# Mutating an antibody Fv against a PIN domain nuclease

The target was a PIN domain nuclease from a Thermoprotei archaeon, possibly one domain of a larger protein. The site was mostly helical, with aromatic and aliphatic side chains lying among charged ones.

Target sequence: MERKAKLVVDTSVAVKWFATEKYSEKALKIRDAYFRRELKLIAPDLIYYEIANALRFHRKLKFSKNDIVNAVNSIKLLHITCSPNRLDWLKASELSLDFNINIYDAIYIAFAVNRECRLVTSDEKLYNKLEKFQDNVIVLLKDYNI

Starting antibody Fv: VH: DVQLQESGPSLVKPSQTLSLTCSVTGDSIDFGWWSWIRKFPGNRLEYMGYVSYDGDKYYNPSLKSRISITRDTSKNQYYLDLNSVTTEDTATYYCANGMLLYWGQGTLVTVSA VL: DIVLTQSPATLSVTPGNSVSLSCRASQSVFFFLHWYQQKSHESPRLLIKFASELESGIPSRFSGSGSGTDFTLSINSVETEDFGMYFCQQESDFQFTFGGGTKLEIK

A model of the two together, with the target as the first chain:
């Protein structure tokens, strides 16, 4: 039987694959589990732009142009991204209006909702805004166990 | 269980093309990326390059003019072609997955007249 | 191009003693450094991933440390099965580079 565990990852988690930050070891265990086929990872293609920007403006580390390009290519090679479909945009717009969050955050949650899985995030402020939304849709990286 | 297995000739003459096949079981080569590595006499390892699920390729610059890595998704195999070999290309050749987690057992290729 | 320099080239040790192997990168690879063991006639085996994370099934006498440019593999109380080659490998740009290796041999 194929493994059924699926997760949406956002940039707050994926940046920890390329930069040493709090909970990087947990983020790397998720990446490692994906490589071992123990779980499936999913992300909107927005993540390419966000990872490049997160590394470009990283507060502690200075990434070269090659580092940024490698990170974007690394995510492409994982084969985890897809473009949002009409239902993703509909759900993201609904979430954005209902919870007063920007579309960039909402699209990740929409991906999780529409694919019946959880979003793992390191963004505690986002998590707190959506705490009352569907039990167990969003999980903090610090609380996630593989 | 992911398993990789190299196959091809063990002896190649100088100036010929070295051609190897990696057969993959337990995973699809339409996922991730797939590598070739070689170990020279004297235990030096050299990363040769990869082919990815979407056909993207990376070649070590020292080999770029001579190397080609291709794939056949219908057979779940990927291939190494190294042109114009010399005795300096004598090595044990390994295939491995993209994160170098799963390796084939290796195949020794000797280049000699 | 990122160069990994391993030292020493050869390390002789009596079983039961502890050793440390060094890997130095010519520029920062952050924590994207991995350690492999290769015994005669075997394929490389991953020991430590991401500088310090022990791979599943690897004995706890192996440990890794470091970040940026300076990395260390430690073997506490070397056993006879540990003799062989040890390689560091970096992946910071997906253009993987191996160090020249350290041979661990019986004293």
């Amino acid at each position: 039987m194929e493994r059924k565990a699926k997760l949406v990852v956002d940039t707050s988690v994926a940046v920890k694959w390329f930069a040493t930050e709090k909970y990087s070891e947990k983020a790397l265990k998720i990446r490692d589990a994906y490589f071992r086929r123990e779980l499936k990872l999913i992300a909107p293609d927005l993540i390419y732009y966000e990872i490049a920007n997160a590394l470009r403006f990283h507060r502690k580390l200075k990434f070269s142009k090659n580092d940024i390009v490698n990170a974007v290519n690394s995510i492409k090679l994982l084969h985890i991204t897809c473009s949002p479909n009409r239902l993703d945009w509909l759900k993201a717009s609904e979430l954005s209006l209902d919870f007063n969050i920007n579309i960039y955050d909402a699209i990740y949650i929409a991906f999780a909702v529409n694919r019946e899985c959880r979003l793992v995030t390191s963004d505690e402020k986002l998590y707190n805004k959506l705490e009352k939304f569907q039990d167990n849709v969003i999980v903090l990286l610090k609380d996630y166990n593989i | 269980d992911v398993q990789l297995q190299e196959s091809g000739p063990s002896l190649v003459k100088p100036s010929q093309t070295l051609s190897l096949t990696c057969s993959v079981t337990g995973d699809s080569i339409d996922f991730g990326w797939w590598s070739w590595i070689r170990k020279f006499p004297g235990n030096r390892l050299e990363y040769m390059g990869y082919v990815s699920y979407d056909g993207d390729k990376y070649y070590n610059p020292s080999l770029k003019s001579r190397i080609s890595i291709t794939r056949d998704t219908s057979k779940n195999q990927y291939y190494l072609d190294l042109n114009s070999v010399t005795t300096e290309d004598t090595a044990t050749y390994y295939c491995a997955n993209g994160m170098l987690l799963y390796w084939g057992q290796g195949t020794l290729v000797t280049v000699s007249a | 191009d990122i160069v990994l320099t391993q030292s020493p080239a050869t390390l002789s040790v009596t079983p039961g003693n502890s050793v440390s192997l060094s890997c130095r990168a010519s520029q920062s690879v952050f924590f994207f450094l991995h350690w492999y063991q290769q015994k005669s006639h075997e394929s490389p085996r991953l020991l430590i991933k991401f500088a310090s994370e022990l791979e599943s099934g690897i004995p706890s006498r192996f440990s890794g440390s470091g970040s940026g440019t300076d990395f260390t593999l430690s073997i506490n109380s070397v056993e006879t099965e540990d003799f062989g080659m040890y390689f560091c490998q970096q992946e910071s740009d997906f253009q993987f580079t191996f160090g020249g290796g350290t041979k661990l041999e019986i004293k």

Binder residues carry H: or L: for the heavy or light chain, target residues have no prefix, and numbering is sequential along each chain. All structures and outcomes were computed predictions, with nothing measured in a lab. Each variant was built on and compared with the incumbent, the best design up to that point.

## H:Met99Ala + L:Phe31Arg

H:Met99 in CDR-H3 rested against Phe35, and L:Phe31 in CDR-L1 against Thr20 and Leu28. The pair was predicted to strengthen binding greatly, and the variant became the incumbent.

Alanine still reached Phe35, while arginine only grazed the target. Elsewhere, L:Glu91 met Phe35, H:Phe31 met Lys4, and H:Asp56 gained a hydrogen bond to His79. A smaller side chain may have let the Fv settle closer, though neither mutation was tested alone.

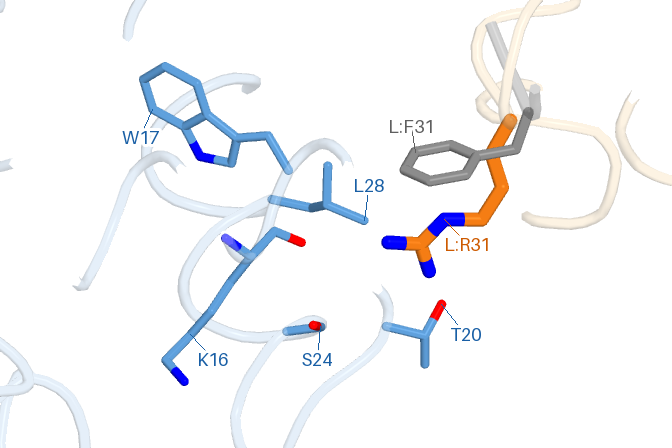
L:Phe31Arg near Thr20 and Leu28, with the old binder laid onto the new pose, the old side chain gray, the new one orange and target residues blue. Here and below, any dashes link polar atoms that lie close in one sampled model; the text goes by what most predictions agree on, which may be fewer bonds.

## H:Asp27Asn + H:Ser28Asp

In CDR-H1, H:Asp27 formed salt bridges with Lys4 and Arg37, and H:Ser28 made a backbone hydrogen bond to Arg37. Shifting the negative charge along by one position was predicted to weaken binding sharply.

Asparagine touched Arg37 without either salt bridge, and the new aspartate found no lasting partner. H:Tyr102 also lost its hydrogen bond to the Arg36 backbone. The charge probably needed its original placement.

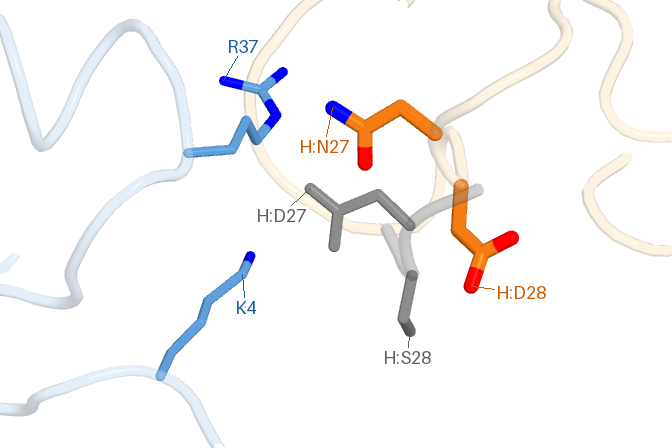
H:Asp27Asn + H:Ser28Asp with Lys4 and Arg37.

## H:Tyr50Glu

The ring of H:Tyr50 in CDR-H2 lay against Leu77 and His79. Glutamate here was predicted to weaken binding severely.

The complex could not be modelled reliably, so the new contacts were unknown. Plausibly, a carboxylate was a poor substitute for a ring beside hydrophobic Leu77.

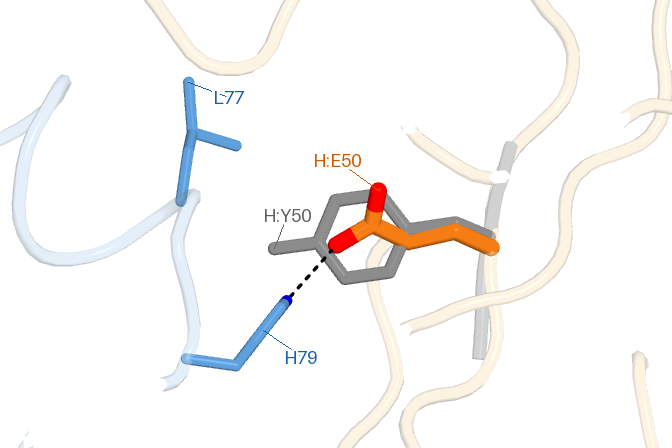
H:Tyr50Glu with Leu77 and His79.

## H:Gly32Arg

H:Gly32 in CDR-H1 only brushed Tyr34 and Arg37. Its replacement by arginine was predicted to weaken binding greatly.

No trustworthy arrangement emerged. The loop may have needed glycine's small size or backbone freedom, or a positive charge may have been unwelcome near Arg37.

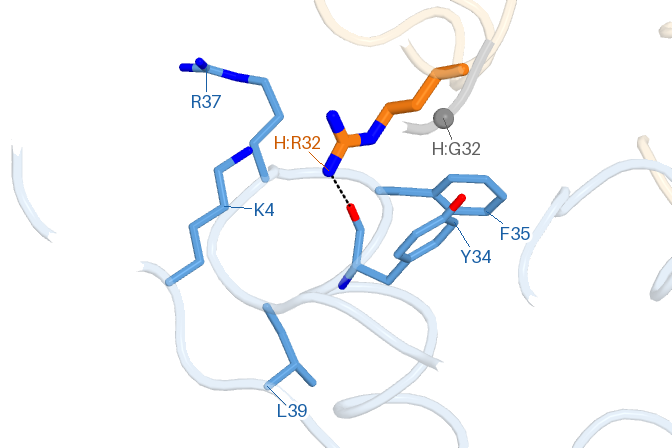
H:Gly32Arg with Tyr34, Phe35 and Arg37.

## H:Phe31Tyr + H:Tyr102Asp

H:Phe31 in CDR-H1 sat among Lys4, Tyr34, Arg37 and Lys40. H:Tyr102 in CDR-H3 touched Arg36 and Arg37 and hydrogen-bonded to the Arg36 backbone. Together, the mutations were predicted to weaken binding by a wide margin.

The new tyrosine retained only its Arg37 contacts, the aspartate made no stable contact, and the salt bridge from H:Asp27 to Lys4 disappeared. Lost packing at either position could have been responsible.

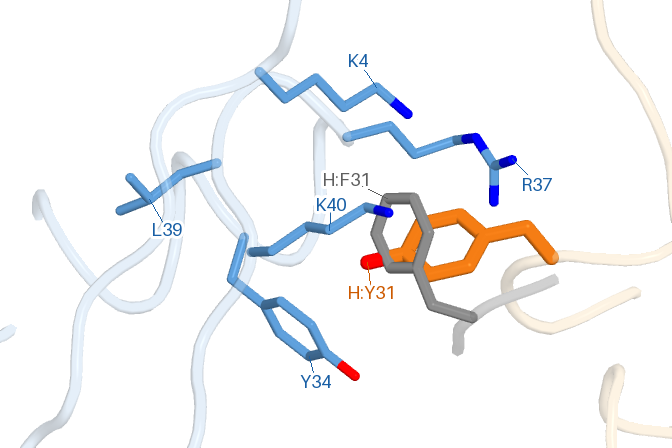
H:Phe31Tyr with Lys4, Tyr34, Arg37 and Lys40.

## H:Leu101Val

H:Leu101 in CDR-H3 leaned on Phe35 and Arg36. Valine was predicted to strengthen binding and was carried forward.

It kept those partners, and L:Phe50 now reached Phe35 too. The shorter side chain may have let the two chains close more snugly around that ring.

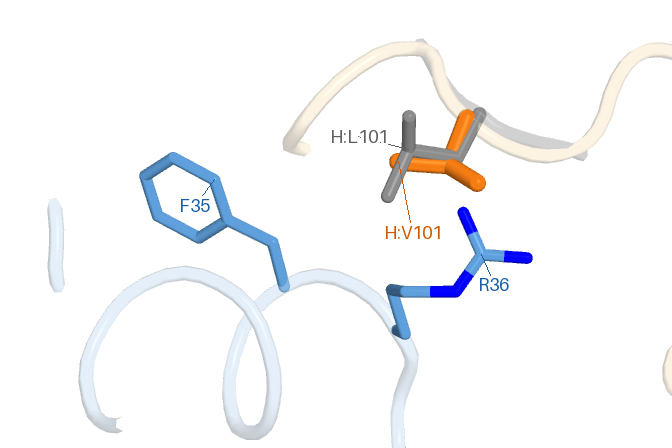
H:Leu101Val with Phe35 and Arg36.

## H:Tyr50Phe + H:Tyr102His

H:Tyr50 contacted Leu77 and His79, while H:Tyr102 lay along Arg36 and Arg37 and bonded to the Arg36 backbone. Exchanging both rings was predicted to weaken binding drastically.

The modelled pose was too uncertain to interpret. Both mutations removed a hydroxyl, suggesting that aromatic character alone was insufficient at one or both positions.

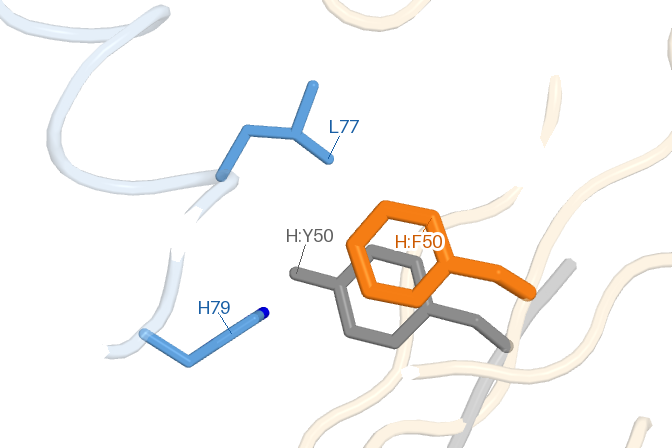
H:Tyr50Phe with Leu77 and His79.

## H:Phe31Trp + L:Ser52Lys + L:Glu55Asp

H:Phe31 touched Lys4, Tyr34, Arg37 and Lys40. In CDR-L2, L:Ser52 had no regular partner, and L:Glu55 formed a salt bridge with Arg36. This variant was predicted to strengthen binding and took over as the incumbent.

Tryptophan preserved the old contacts and added Leu39. Aspartate kept the salt bridge, and lysine remained unengaged. Broader packing by the indole was a likely contributor, but its effect was not isolated.

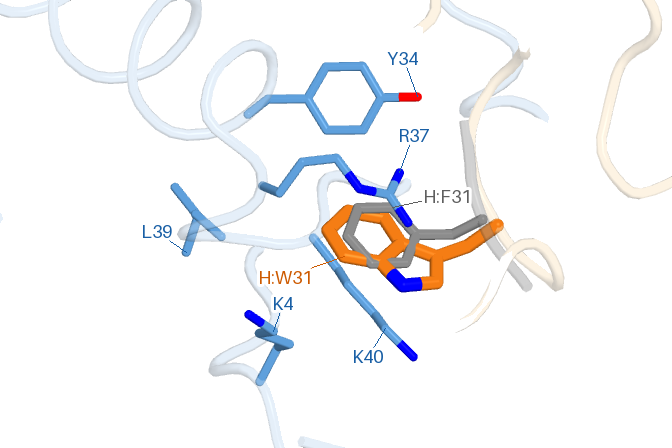
H:Phe31Trp with Lys4, Tyr34, Arg37, Leu39 and Lys40.

## H:Trp33Ser + L:Glu53Asp + L:Asp55Arg

H:Trp33 in CDR-H1 spanned Tyr34, Phe35, Leu77, Leu78 and His79. In CDR-L2, L:Glu53 sat near the similarly charged Glu25, and L:Asp55 paired with Arg36. The combination was predicted to weaken binding.

Serine reached only His79, the charge reversal removed the Arg36 salt bridge, and L:Asp53 still lay near Glu25. Lost hydrophobic packing and lost charge pairing were both plausible causes.

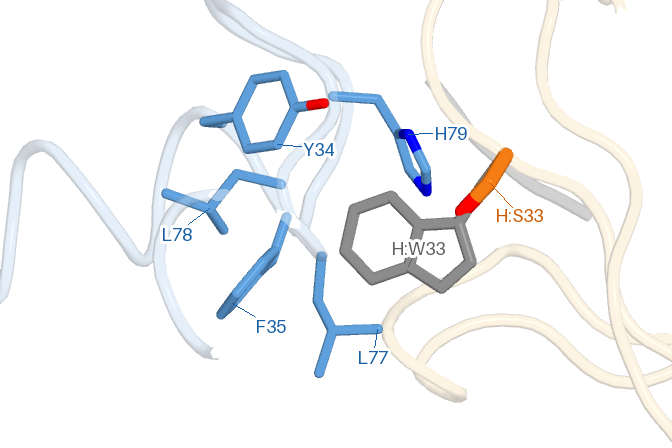
H:Trp33Ser with Tyr34, Phe35, Leu77, Leu78 and His79.

## H:Trp33Phe + H:Ala99Pro + L:Phe94Glu

H:Trp33 bridged the Phe35 and Leu77 regions, H:Ala99 touched Phe35, and L:Phe94 in CDR-L3 covered Asn73, Lys76 and Leu77. Binding was predicted to weaken with these mutations.

The smaller ring at H:33 lost Tyr34 and Phe35, proline maintained its Phe35 contact, and glutamate merely skimmed Leu77. Reduced aromatic coverage probably contributed.

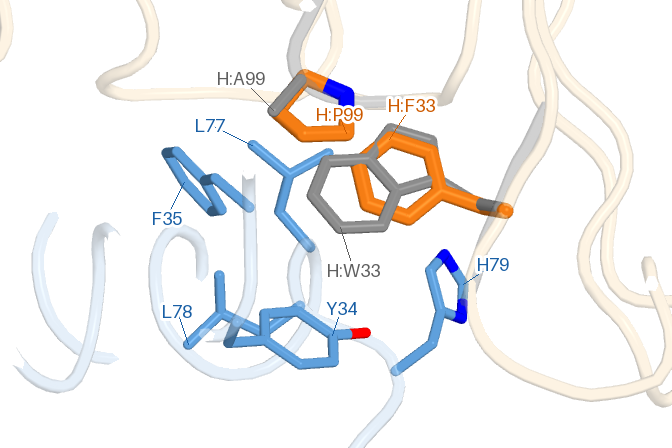
H:Trp33Phe + H:Ala99Pro with Tyr34, Phe35, Leu77 and His79.

## H:Ser28Glu + L:Lys49His

H:Ser28 bonded to Arg37 through its backbone. The framework residue L:Lys49 formed a salt bridge with Asp32 but stood near positive Arg36. Predicted binding was essentially unchanged, so the incumbent stayed.

Glutamate kept the backbone bond. Histidine hydrogen-bonded to Asp32 and touched Phe35, so added packing and reduced repulsion may have offset the lost salt bridge.

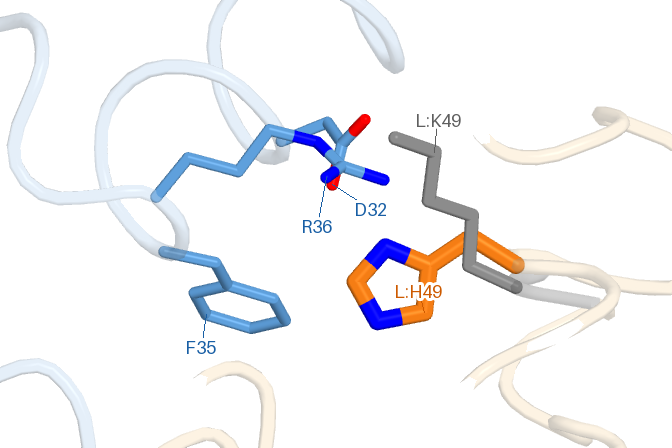
L:Lys49His with Asp32, Phe35 and Arg36.

## H:Trp33Tyr + H:Tyr53His + L:Lys49Asn

H:Trp33 stretched from Tyr34 and Phe35 to Leu77, Leu78 and His79. H:Tyr53 in CDR-H2 also met His79, and L:Lys49 paired with Asp32. These substitutions were predicted to weaken binding.

Tyrosine held only Leu78 and His79, histidine scarcely reached His79, and asparagine offered Asp32 a hydrogen bond in place of the salt bridge. Like serine and phenylalanine, tyrosine apparently could not match tryptophan's span, although each came with other mutations.

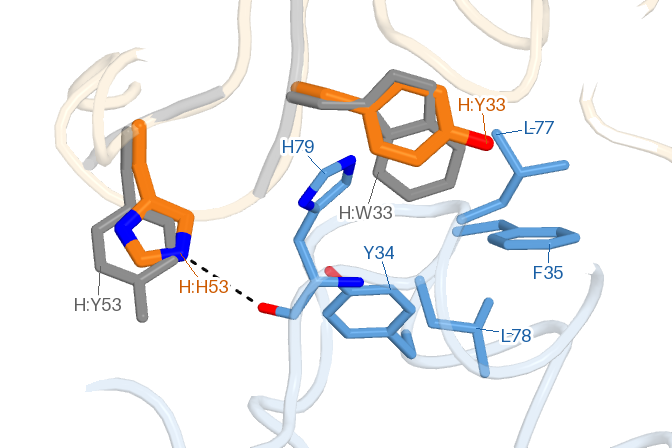
H:Trp33Tyr + H:Tyr53His with Phe35, Leu77, Leu78 and His79.

## H:Tyr50Trp + H:Ala99Gln + L:Phe94Leu

In this incumbent, H:Tyr50 touched Leu77 and His79 and hydrogen-bonded to the latter. H:Ala99 met Phe35, and L:Phe94 lay over Asn73, Lys76 and Leu77. The variant was predicted to weaken binding greatly.

Tryptophan and glutamine kept their packing partners, but His79 lost its hydrogen bonds to H:50 and H:Asp56. Leucine reached only Asn73. Disruption around His79 and thinner cover of Leu77 may both have mattered.

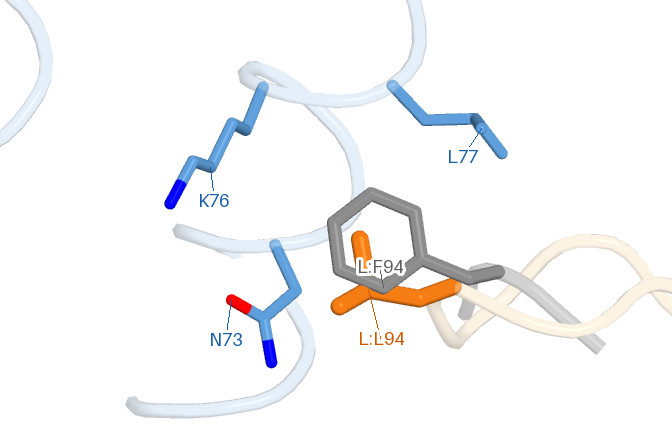
L:Phe94Leu with Asn73, Lys76 and Leu77.

## H:Gly32Arg + H:Ser52Pro + H:Val101Ile

H:Gly32 lightly touched Tyr34 and Arg37, H:Ser52 in CDR-H2 met His79, and H:Val101 contacted Phe35 and Arg36. Changing all three was predicted to weaken binding severely.

There was no dependable pose to explain the result. H:Gly32Arg had done similar damage alone and may have sufficed here, leaving the other two mutations hard to judge.

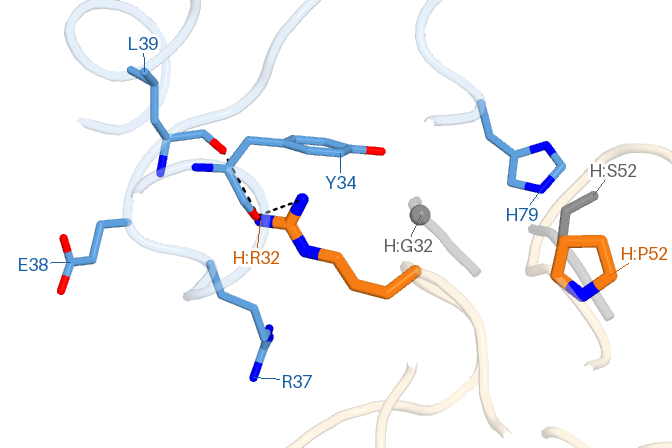
H:Gly32Arg + H:Ser52Pro with Tyr34, Arg37 and His79.

## The resulting design

The best design carried H:Phe31Trp + H:Met99Ala + H:Leu101Val + L:Phe31Arg + L:Ser52Lys + L:Glu55Asp and was predicted to bind far more strongly than the start. In its confidently modelled interface, L:Arg31 formed a salt bridge with Glu25.

Final sequence: VH: DVQLQESGPSLVKPSQTLSLTCSVTGDSIDWGWWSWIRKFPGNRLEYMGYVSYDGDKYYNPSLKSRISITRDTSKNQYYLDLNSVTTEDTATYYCANGALVYWGQGTLVTVSA VL: DIVLTQSPATLSVTPGNSVSLSCRASQSVFRFLHWYQQKSHESPRLLIKFAKELDSGIPSRFSGSGSGTDFTLSINSVETEDFGMYFCQQESDFQFTFGGGTKLEIK

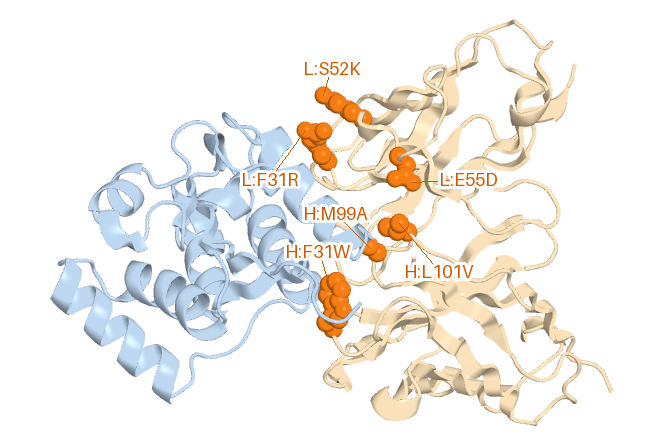
The whole final complex, with the target pale blue, the binder pale orange and side chains that differ from the start as orange spheres.

## What this target wanted

The predictions favored broad aromatic side chains: tryptophan at H:31 beside Tyr34 and Leu39, tryptophan at H:33 between Phe35 and Leu77, tyrosine at H:50 for His79, and phenylalanine at L:94 over Leu77. Around Phe35 they favored compact residues, alanine at H:99 and valine at H:101. The target's Arg37 and Arg36 were best served by acids at H:27 and L:55, respectively, with H:Tyr102 alongside.

They argued against arginine at H:32, glutamate at H:50, smaller residues at H:33, replacing H:Tyr102, and displacing or reversing those acidic charges. Only H:Leu101Val, H:Tyr50Glu and H:Gly32Arg were tested singly, so the other preferences remained inferences from combined mutations.